Tuning a minibinder against a DinB-like protein

The starting design is an 81-residue minibinder that lays its β-sheet against a DinB-like domain-containing protein from Balneolaceae. All structures and binding changes here come from a computer model rating predicted interfaces, not from measurement.

Target sequence: MELLQQFEENTGQLADLIGSFSEGDFFIKPSEEEWSAAEVLEHLYRSEFGVARLFLGESTRIERRPDTLVQKMEDSLLNFSKKTKAPEVIQPTKNQQNKNELLTSFKSNREKIAQAYSENEPTELCLMYKHPVYGSLTRFEWLSFCILHTKRHIHQLKEIRRKIS

Starting binder: MTLKETLEIAKKLAEEVGYKNFEKKIKTKDLTDENSTGSVRKYDDDFKIYVSLDIYDKDNKLIGMFELFENGSIKIMYKDK

The binder's first strand pairs with the target's E88–Q91 loop through backbone hydrogen bonds from V40 and K42. In the following turn, binder D46 hydrogen-bonds to target H43, H149 and H153, while binder F47 nestles among target H43, S47, H131, P132, F145 and H149. Binder R41, D54 and D80 form salt bridges with target E42, R46 and R53, respectively, and binder L62, M65 and M77 cover target F49. Each step is built on and compared with the current lead, the best design so far. Substitutions always refer to the binder.

1. Y56D/N60L gives a large predicted loss. Y56, on the second strand, was hydrogen-bonded to target E42, and loop residue N60 to the backbone of target N95. Aspartate would bring negative charge near E42, and leucine's side chain cannot hydrogen-bond. Either could matter, but the variant has no reliable pose to check.

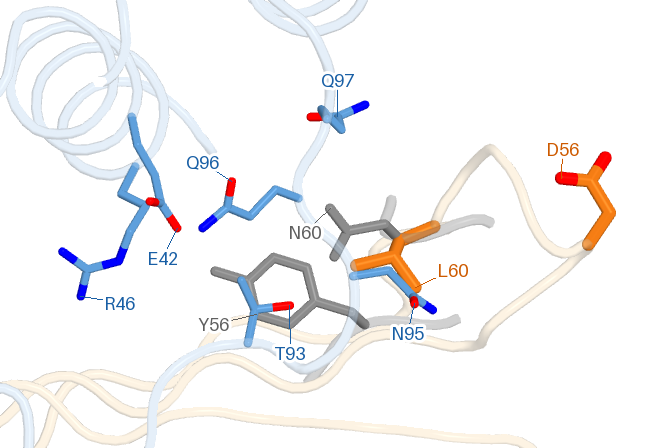
Y56D/N60L overlaid on the earlier pose near target E42, T93 and N95, with old side chains gray, new ones orange and target residues blue. Throughout, dashed lines are the polar contacts of just the one model drawn; the text counts only contacts that most of the models share.

2. With K42E/F47Y, the modelled interaction gets weaker and the binder's placement becomes uncertain. K42 paired with the backbone of target E88, so glutamate there might meet repulsion. Tyrosine adds a hydroxyl that the pocket around binder F47 may not accommodate.

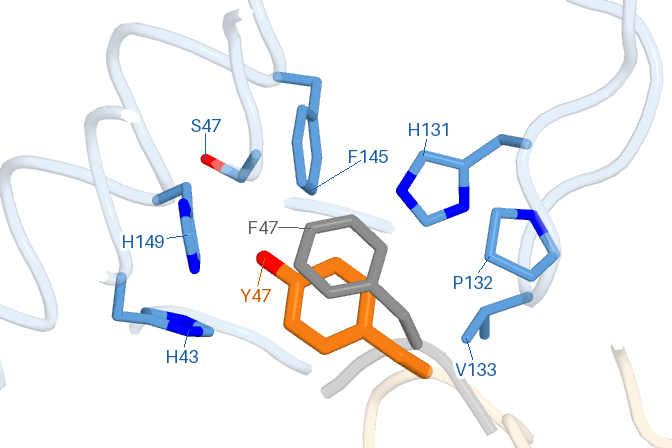
F47Y among target H43, S47, H131, P132, F145 and H149.

3. T6Q/R41E/D44N is computed to be strongly unfavorable, with no dependable pose. T6, in the first helix, rested against target Q91, and D44 against target P87. R41E is the natural suspect, since it swaps the salt bridge to target E42 for a pair of like charges, but it is not tested alone.

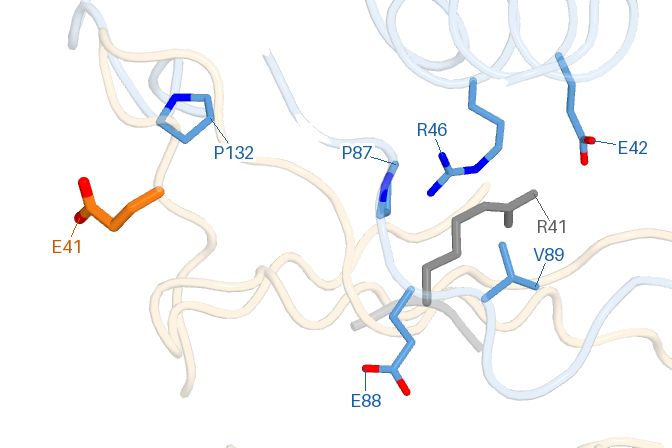
R41E superimposed on the earlier pose beside target E42, R46 and P87–V89.

4. G38E/D45E/Y78A is inferior by the score. G38, on the first strand, only grazed target Q91 and P92, and loop residue D45 grazed target K85. Y78, on the fourth strand, had a hydrogen bond to target R53 involving the backbone. Replacing glycine could crowd the strand, and losing the ring could loosen the fold, though no trustworthy pose supports either guess.

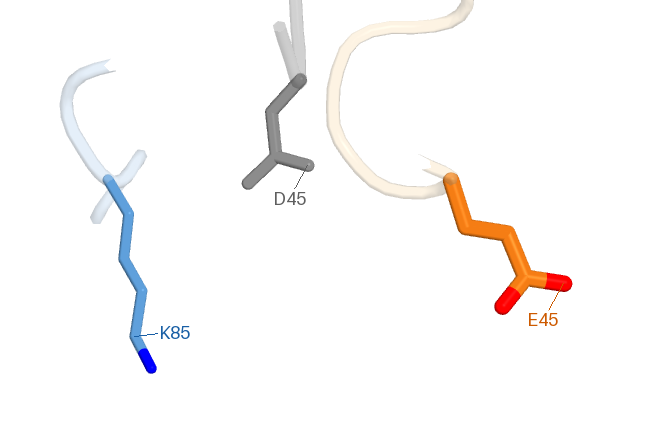
D45E placed on the earlier pose near target K85.

5. Y43H/E67Q brings a predicted gain and becomes the current lead. Binder position 43 brushes target P87 and E88 both before and after. On the third strand, Q67 gives up the glutamate's faint contact with target R46, and binder N60 loses its hydrogen bond to target N95. These contacts do not account for the gain.

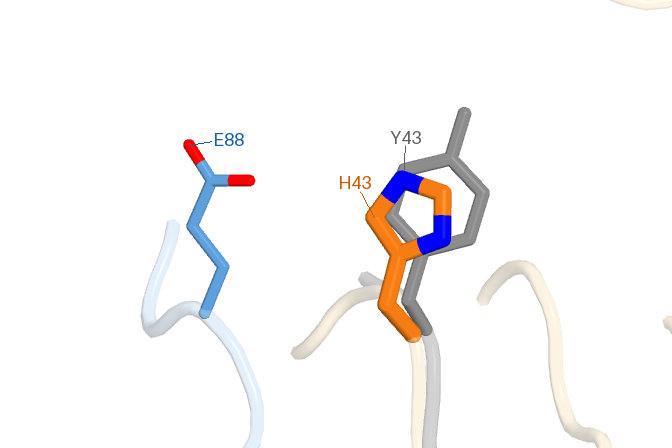
Y43H next to target E88.

6. V40L/K75S/M77T leaves the score essentially unchanged and is not kept. L40 preserves the backbone bonds to target I90 and Q91, as expected for pairing that runs through the main chain. On the fourth strand, S75 still touches target Y129 and T77 still touches target F49, so smaller side chains seem tolerable there.

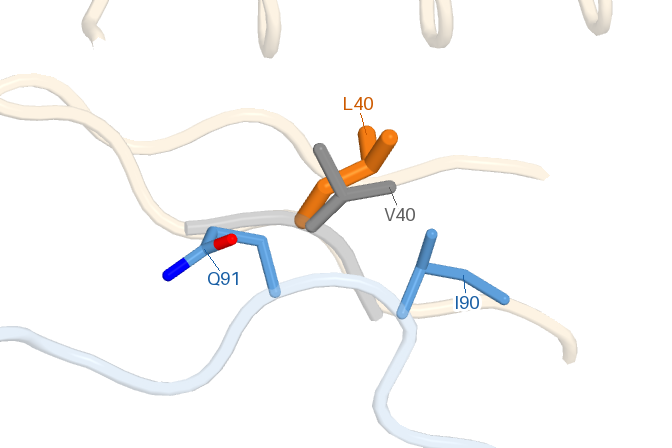
V40L alongside target I90 and Q91.

7. K48G/K75S/Y78F is predicted to strengthen binding greatly, and all three substitutions carry forward. G48 drops the lysine's glancing contact with target V133, S75 lets go of target Y129, and F78, like the tyrosine, only skims target F49. Nearby, binder D45 now settles against target W35 and H43, and binder H43 against target P87. Glycine may let the turn seat better, but that is an inference from a combined change.

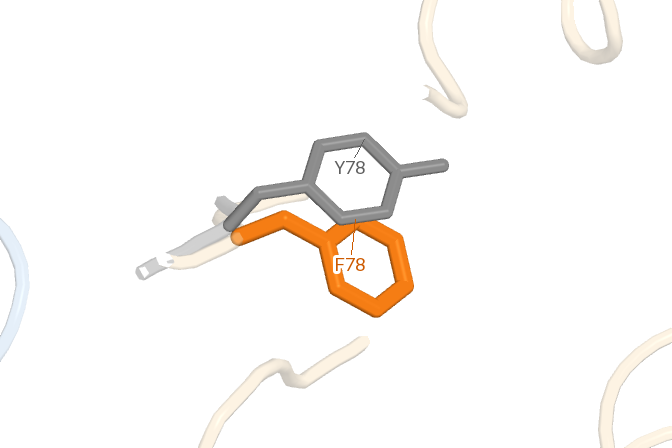
Y78F, with no target residue near enough to be drawn.

8. For F47K/M65Y, the modelled interaction gets much weaker. Of the pocket that F47 filled, lysine reaches only target P132. Y65, on the third strand, stays on target F49 and trades packing against target R46 for a hydrogen bond to its backbone. The likelier cause is the vacated pocket, whose rings suit phenylalanine better than a flexible, charged chain.

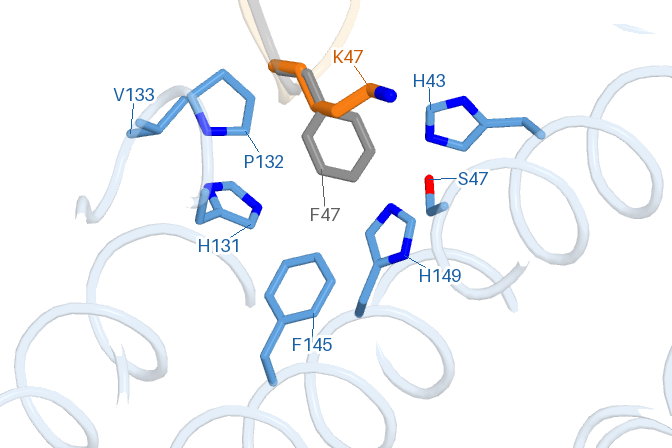
F47K at the pocket lined by target H43, S47, H131, P132, F145 and H149.

9. K29Y/S36T/K79N is superior by the score and takes over as the current lead. Loop position 29, previously off the interface, gains a hydrogen bond to target Q91 involving the backbone. N79 rests against target F49, which the lysine hardly reached, and position 36 stays clear of the target. Both new contacts plausibly help, even as binder M1 leaves target Q91.

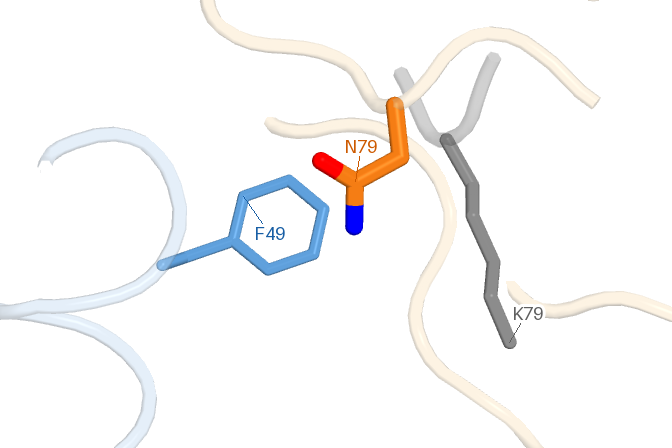
K79N beside target F49.

10. I49T/M77A is predicted to weaken binding. A77 keeps contact with target F49 but no longer reaches target Y129. Binder position 49, on the second strand, has no lasting target contact either way, yet binder V40 loses its backbone bonds to target I90 and Q91. A more polar residue at 49 might unsettle the sheet.

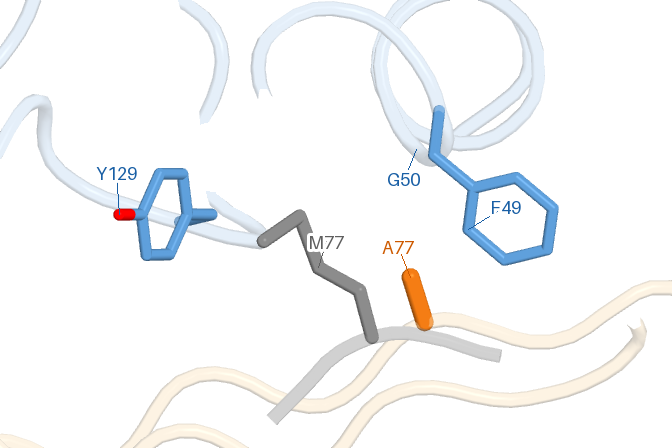
M77A near target F49, G50 and Y129.

11. The outcome for S39T/D45E/L62F is a large predicted loss. T39 loosens the first strand's contact with target T93, and the longer E45 only brushes target W35 and H43. Loop residue F62 adds target R46 to its contacts with Y45 and F49, while binder R41 loses its salt bridge to target E42. The added bulk may displace better interactions.

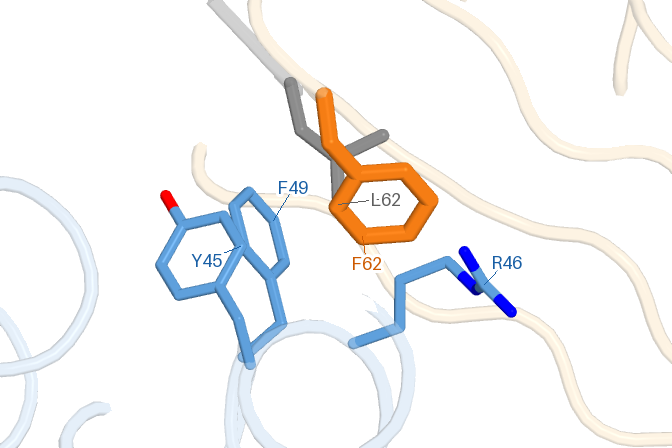
L62F against target Y45, R46 and F49.

12. E23Q/R41N/L62V is computed to be unfavorable. Q23, in the second helix, moves closer to target I90, and V62 retains target Y45 and F49. Short, neutral N41 cannot form the salt bridge to target E42, and binder S52 loses a hydrogen bond to target R46. As in step 3, the bridge appears worth having, even though binder R41 sits near the positive target R46.

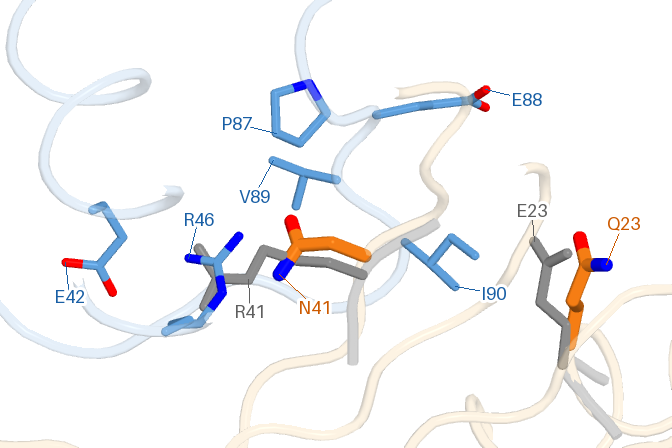
R41N and E23Q near target E42, R46 and P87–I90.

13. I26F/D45S/D54E is far inferior by the score. F26, in the second helix, gains a hydrogen bond to target Q91 involving the backbone, and E54 keeps the salt bridge to target R46. However, S45 leaves target W35 and H43, and binder R41 and K42 lose packing along target E88–I90. Those lost contacts probably outweigh the additions.

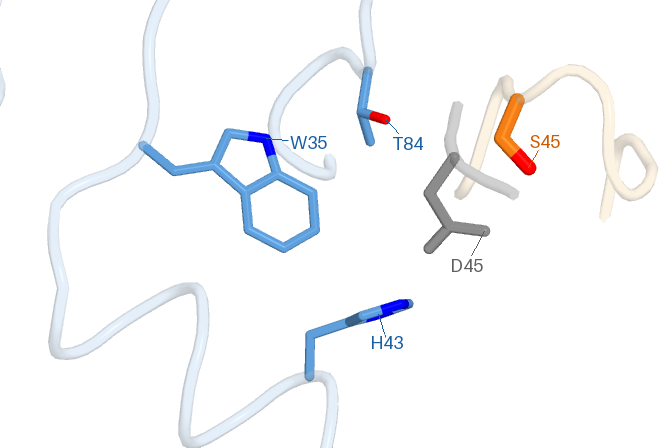
D45S near target W35, H43 and T84.

14. D45L/L62R/I63Y is predicted to weaken binding sharply, and the model cannot place the binder with confidence. Leucine removes the carboxylate beside target W35 and H43. Arginine brings charge to the aromatic patch of target Y45 and F49, close to target R46. I63, on the third strand, had only skimmed target F49. The blame cannot be divided among them.

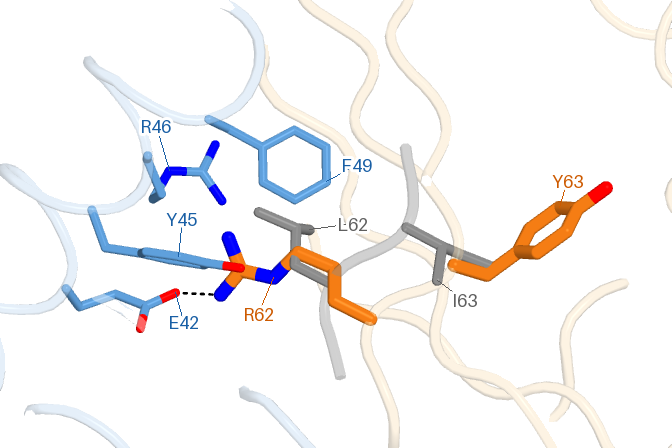
L62R and I63Y near target E42, Y45, R46 and F49.

15. Y19F/M77A makes no appreciable difference to the score, so the current lead stands. Position 19, in the second helix, stays off the interface, and A77 again keeps target F49 while losing Y129. This points to I49T as the more likely problem in step 10, unless Y19F is masking a cost.

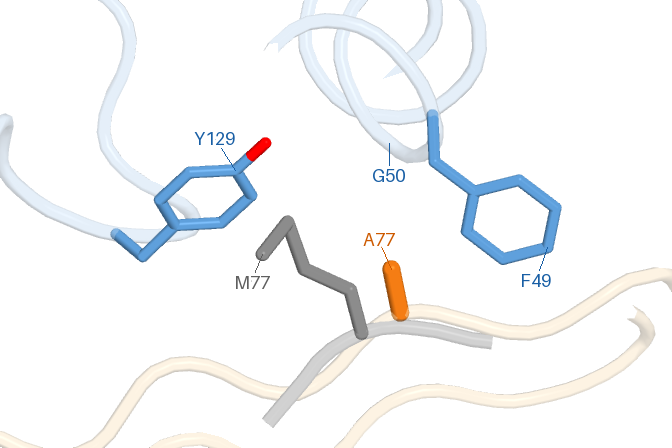
M77A shown with target F49, G50 and Y129.

The best design is the one from step 9, carrying K29Y/S36T/Y43H/K48G/E67Q/K75S/Y78F/K79N. It has a confidently modelled interface and a large predicted gain over the start.

Final binder: MTLKETLEIAKKLAEEVGYKNFEKKIKTYDLTDENTTGSVRKHDDDFGIYVSLDIYDKDNKLIGMFQLFENGSISIMFNDK

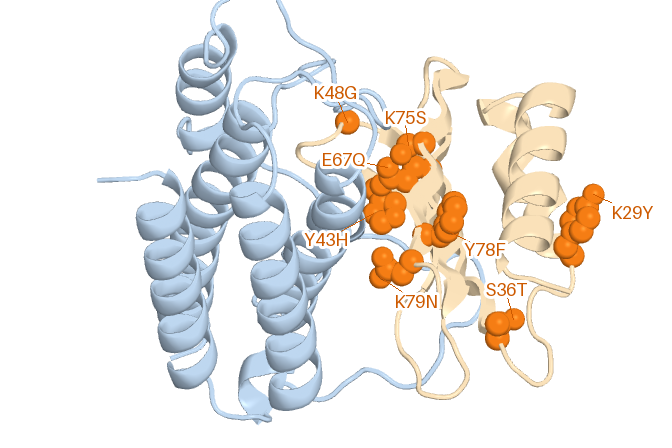
The final complex, with the target pale blue, the binder pale orange and the side chains that differ from the start as orange spheres.

The predictions favor a binder that keeps V40 and K42 paired with the backbone of target E88–Q91. In the turn, they favor aspartate at 45 against target W35 and H43, aspartate at 46 facing the target's histidines, and phenylalanine at 47 in the adjoining pocket. The best design also holds target E42 with binder R41 and Y56, target R46 and R53 with binder D54 and D80, and target F49 with the nonpolar binder L62 and M65. Binder positions 75 and 77 tolerate small side chains, and the computed gains come with changes around this core, including glycine at 48, tyrosine at 29 and asparagine at 79. Avoid removing the positive charge at binder 41, putting charge at 47 or 62, or replacing D45, bearing in mind that every substitution was scored alongside others.